Q: The target is the hemophore HasA from Serratia marcescens.

Target sequence: MAFSVNYDSSFGGYSIHDYLGQWASTFGDVNHTNGNVTDANSGGFYGGSLSGSQYAISSTANQVTAFVAGGNLTYTLFNEPAHTLYGQLDSLSFGDGLSGGDTSPYSIQVPDVSFGGLNLSSLQAQGHDGVVHQVVYGLMSGDTGALETALNGILDDYGLSVNSTFDQVAAATAVGVQHADSPELLAA

Starting minibinder sequence: MTKEEKEILKKFIKKLESIKTARDAIKYMDEAHEKYKGNPNLKKTYEIIGEEHLKEKYKGFAIQ

Predicted complex (target, then binder):
Amino acid sequence: MAFSVNYDSSFGGYSIHDYLGQWASTFGDVNHTNGNVTDANSGGFYGGSLSGSQYAISSTANQVTAFVAGGNLTYTLFNEPAHTLYGQLDSLSFGDGLSGGDTSPYSIQVPDVSFGGLNLSSLQAQGHDGVVHQVVYGLMSGDTGALETALNGILDDYGLSVNSTFDQVAAATAVGVQHADSPELLAA
Amino acid sequence: MTKEEKEILKKFIKKLESIKTARDAIKYMDEAHEKYKGNPNLKKTYEIIGEEHLKEKYKGFAIQ
């Protein structure tokens, strides 16, 4: 899949870096003091218990801010390197209101931003050094650094970076898809 | 499995049943795994039971 972005038109003038910073500040981490006392029903895998086509989580700080990782993801419990998320990471979606995950795939009720065609992969043997682990676990910890590094690697091929705006990225990478939920963007 | 190994496993299962969150269950599973990883029978059995416990009791959890 080719790299793509989709975004609410209100973010068209934001850099990727600025959006991710704001998202992370609001998300916090799973150990955030205001919501870190339980993990129950805040997210997890779709399609399995320790593996699936999605892994998602919502903020323990506010119960609303969330992300959904899509691909083919596996988490080790006892197999070494233990506690490793690995496999194929194809998409990341960000926004508010996590739904699904039981009988239907996870979705975000009020979507902000999504990245598709990330084409990132890790082997289990890479453990916590693997890019898939670092990206997803970083987001859960309120740290977008690994994701931004991976995005810069992709965007460099377009002469862009995470300091580019969503409008700039969409224009450079577009195979004809604008984010369709804003009349103002379409009118411009 | 020996009688002693069966008693250790019984306590592991009973403890897992009393735990209320995935985070605490995973923490306990890690502690038990570390303690008994040198015993092949317990190691294999803990892995099977621990993964089934997470699958059945907790639909969602934060990875650790």

A: Every structure described here, and every gain, loss or lack of change, is computed rather than measured.

Q: What do the binder substitutions R23K and A62E do together?

A: R23 sits in helix 2 and A62 in the C-terminal loop. Neither has assignable contacts, because the starting design cannot be placed reliably on HasA. The variant ranks just as poorly and also lacks a dependable binding mode, so the starting design remains the parent sequence, the best so far on which each variant is built.

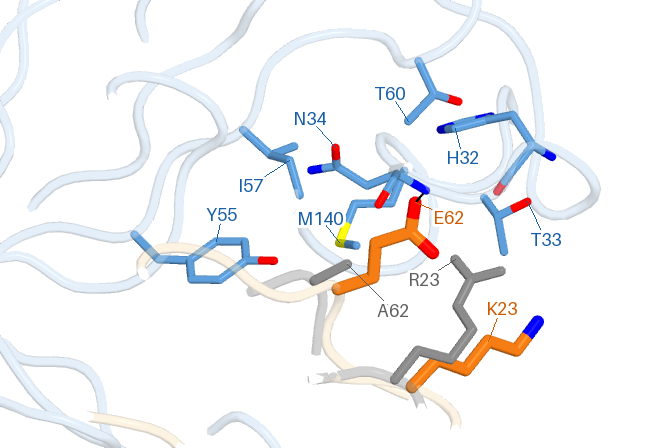
R23K and A62E are shown with old side chains in gray, new ones in orange and target residues, including H32, Y55, I57 and M140, in blue. Throughout, dashed lines are the polar contacts of just the one model drawn; the description keeps to bonds found in a majority of the models.

Q: What about A22R?

A: Binder A22 is in helix 2, with no known partner. The ranking stays equally low. The long, positive side chain produces no credible docking, and the substitution is dropped.

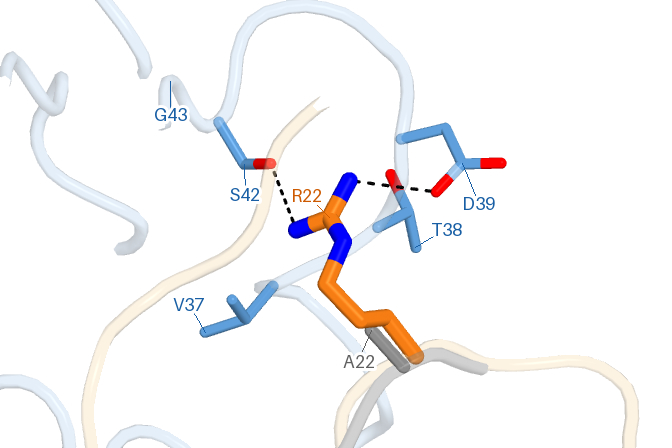
A22R is shown with target residues V37, T38, D39, S42 and G43.

Q: How does E47I with F61L fare?

A: Binder E47 is in helix 3 and F61 in the terminal loop, both without defined contacts. This variant ranks no higher than the parent sequence, which is kept. Its placement is still uncertain, so the tie says little about what either position needs.

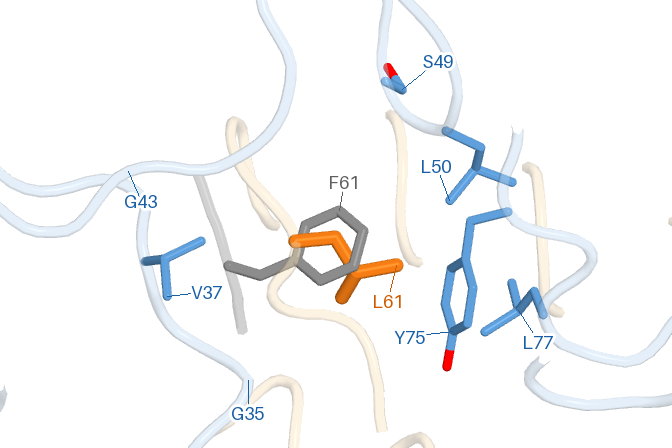
F61L is shown with target residues including G43, L50, Y75 and L77.

Q: And A22S with K55S?

A: These put small polar side chains in binder helices 2 and 3, where the old residues have no established partners. The ranking is again unchanged, no convincing complex emerges, and neither serine is kept.

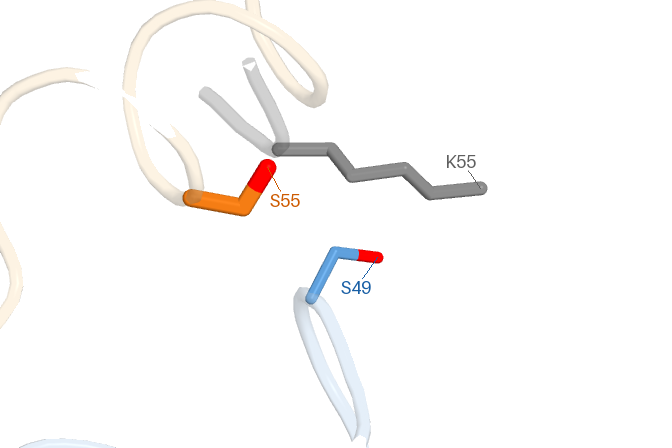
K55S is shown with target residue S49.

Q: What happens with L54D?

A: A negative charge replaces a hydrophobic residue in binder helix 3, whose contacts are also undefined. The variant ranks as poorly as the start. There is no trustworthy interface to interpret, and L54 stays.

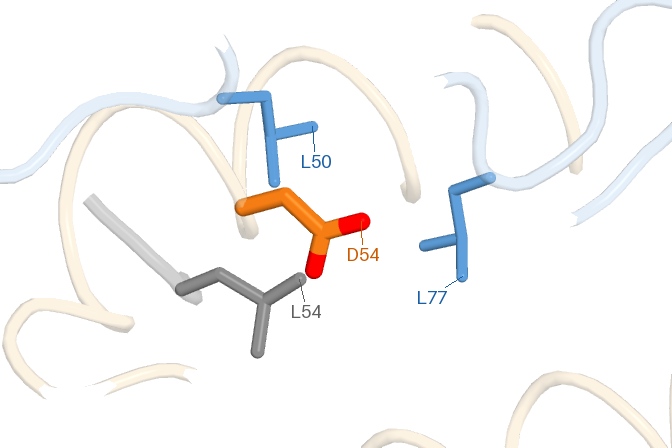
L54D is shown with target residues L50 and L77.

Q: What does G60K do?

A: G60 lies in the binder's terminal loop, with no contacts that can be assigned. The variant is predicted to bind more tightly and becomes the parent sequence. The binder now has a defined position, with K60 hydrogen bonding to the backbone of target F45 and G101 and resting against G101. Lysine offers reach that glycine lacks, and replacing glycine may also make the loop less floppy.

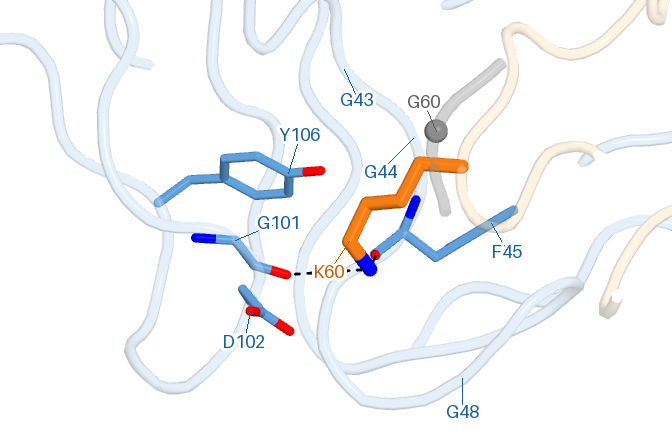
G60K is shown with target residues including G43, F45, G101 and D102.

Q: What is the effect of K55V?

A: K55, in binder helix 3, lies against target S49. The variant ranks higher, so V55 is carried forward. The valine itself only grazes target G48. Elsewhere, binder K60 trades its hydrogen bonds to the target backbone for a salt bridge with target D102, and binder I63 loses contact with target F45. The benefit may come from this rearrangement, since valine's own contacts hardly explain it.

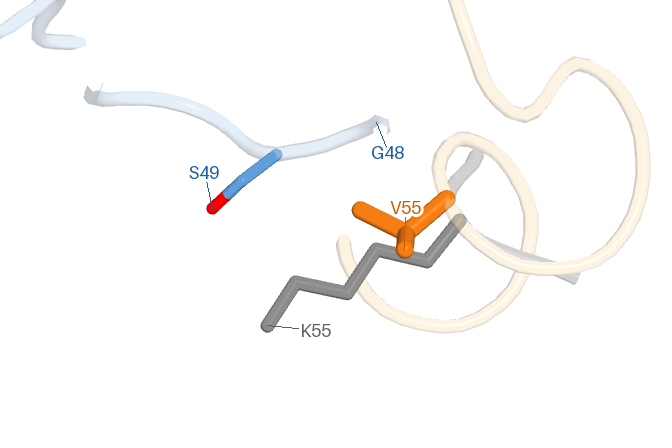
K55V is shown with target residues G48 and S49.

Q: What about E47I paired with F61Q?

A: Binder E47 rests against target F78. Binder F61 contacts target L50 and shares a main-chain hydrogen bond with target G43. This variant is predicted to bind far more weakly and is discarded. It no longer docks reliably, plausibly because polar glutamine cannot replace an aromatic ring against leucine, although E47I could also be responsible.

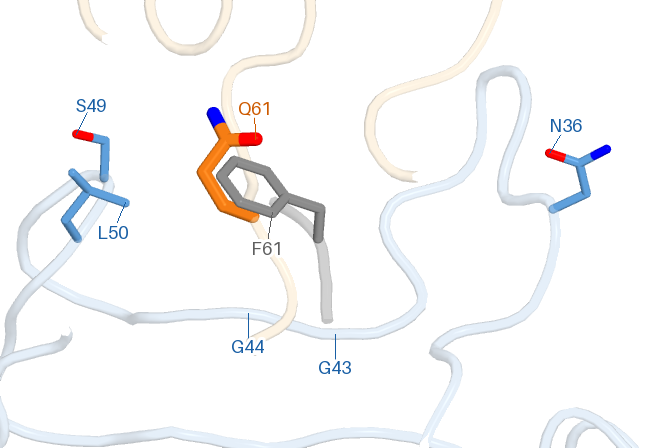
F61Q is shown with target residues including G43, S49 and L50.

Q: How do I26S, D30H and E51L fare together?

A: In binder helix 2, I26 touches target L77, while D30 lies against target H83 and hydrogen bonds to it. In helix 3, E51 contacts target L50, L77 and F78. The variant ranks far lower, and the parent sequence stands. With no dependable placement left, new contacts cannot be read. Losing hydrophobic contact at 26 or the carboxylate at 30 could explain this, but no substitution can be singled out.

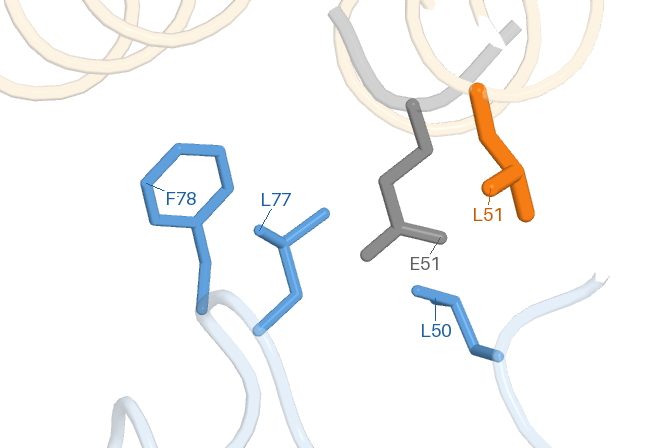
E51L is shown with target residues L50, L77 and F78.

Q: What comes of S18T?

A: S18, in binder helix 1, has no lasting contact with HasA. The variant ranks slightly lower and is not kept. T18 finds no steady partner either. Binder K60 gives up its salt bridge to target D102 for contact with target N41, including a backbone hydrogen bond, and binder V55 meets target S49. These remote shifts do not clearly explain the small decline.

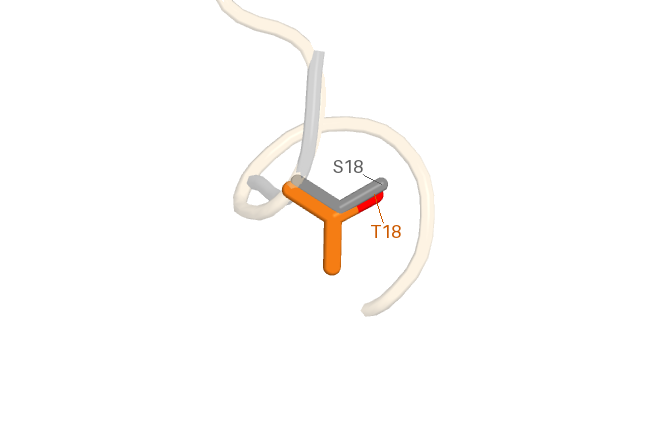
S18T is shown with no target residue near enough to draw.

Q: What about Y46I, L54F and A62E?

A: In binder helix 3, Y46 has no consistent partner and L54 only brushes target L77. In the loop, A62 lightly touches target Y55, I57 and M140. Tighter binding is predicted, and all three enter the parent sequence.

F54 now presses against target L50 and L77, E62 lies against target I57, and I46 skims target F78. Binder M29 gains contact with target L77, and binder V55 with target S49 and L50. Meanwhile, binder E51 leaves target F78 and the K60 salt bridge disappears. The larger ring at 54 may cover the two leucines better, but its share cannot be separated from the others. A62E brings no gain alongside R23K in the starting design, so any benefit from it probably depends on context.

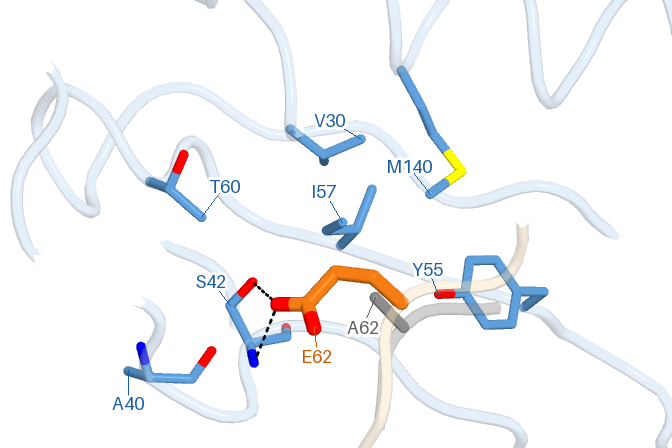
A62E is shown with target residues including S42, Y55, I57 and M140.

Q: What do E51T and K59P do?

A: Binder E51 sits against target L50 and L77, and loop residue K59 just reaches target G44. The pair ranks higher and is carried forward. The new contacts are light: T51 with target L50, L77 and F78, and P59 with target G44, F45 and G48. Binder V55 loses target S49. Removing a charge beside a hydrophobic patch may help, as may stiffening the loop with proline, but neither substitution is tested alone.

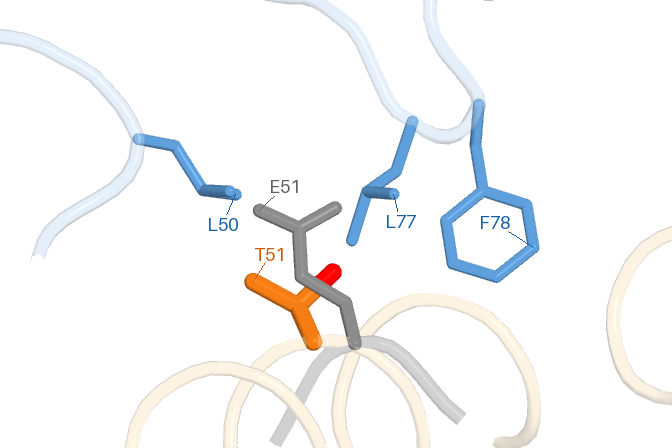
E51T is shown with target residues L50, L77 and F78.

Q: And K57N?

A: K57, in binder helix 3, makes no persistent target contact. The variant ranks about the same, so the parent sequence is retained. N57 is similarly uninvolved, which fits the neutral result. Binder D24 comes near the like-charged target D39 without an evident cost.

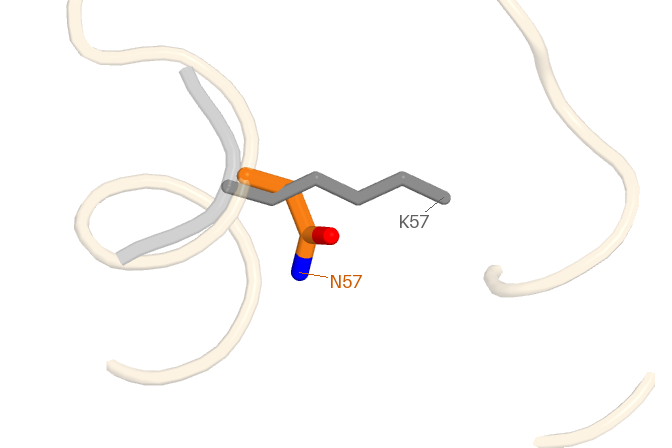
K57N is shown with no target residue close enough to include.

Q: How does A22L with I63W fare?

A: Binder A22 makes glancing contact with target N41. I63, in the terminal loop, nestles among target Y55, Y75, L85, Y137 and M140, and its backbone hydrogen bonds to Y55. The variant is predicted to bind much more weakly and is rejected. Reliable docking is lost. Tryptophan may be too bulky for a pocket that suits isoleucine, though the larger residue at 22 could also interfere.

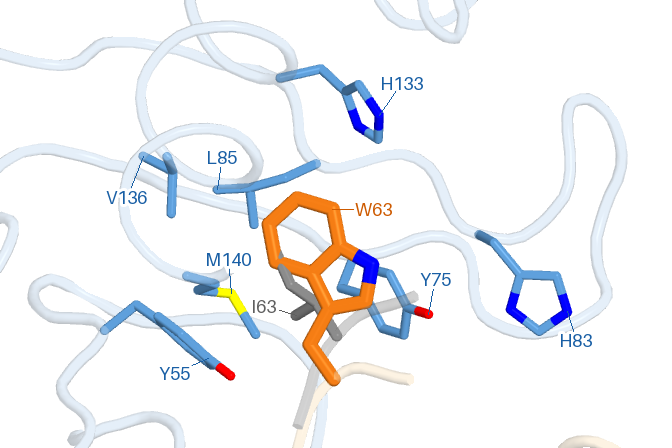
I63W is shown with target residues including Y55, Y75, L85 and M140.

Q: Which design is best overall?

A: It carries Y46I, E51T, L54F, K55V, K59P, G60K and A62E. It ranks far higher than the start, with moderate confidence in its predicted interface.

Final sequence: MTKEEKEILKKFIKKLESIKTARDAIKYMDEAHEKYKGNPNLKKTIEIIGTEHFVEKYPKFEIQ

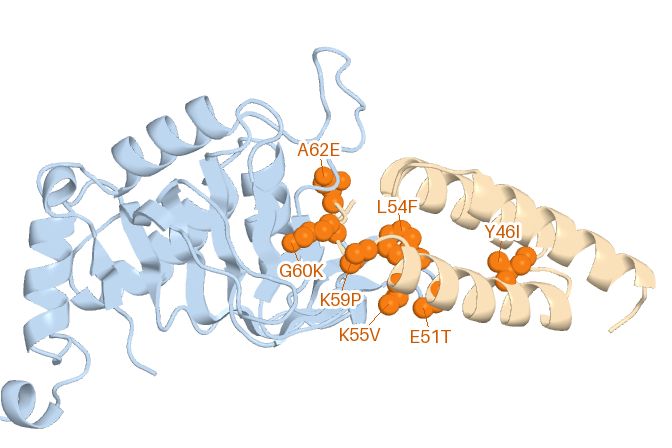
The final complex is shown with the target in pale blue, the binder in pale orange and side chains that differ from the start as orange spheres.

Q: What does this target want from a binder?

A: The predictions favor a terminal loop that combines hydrophobic side chains with backbone hydrogen bonds. Binder F61 sets an aromatic ring against target F45, L50 and Y75, while its backbone bonds to G43 and Y55. Binder I63 fits a branched aliphatic side chain among target Y55, Y75, L85, Y137 and M140. Long polar residues flank these two. K60, favored over glycine, ends up against target N41 and G43, so its salt bridge appears dispensable. E62 hydrogen bonds to target S42 and touches M140, and the backbone of Q64 bonds to target Y75 and H133.

On the helices, the predictions favor covering target L50, L77 and F78, using nonpolar binder M29, F54 and V55, with binder H33 and E47 also meeting F78. Binder D30 supplies a hydrogen bond to target H83. Threonine at 51 and proline at 59 are favored as a pair.

The changes to avoid are those that disturb these contacts: a polar residue at binder position 61, a much larger one at 63, or replacing I26, D30 and E51 together. Each warning comes from a variant with several substitutions, so it is firmer for the combination than for any single position.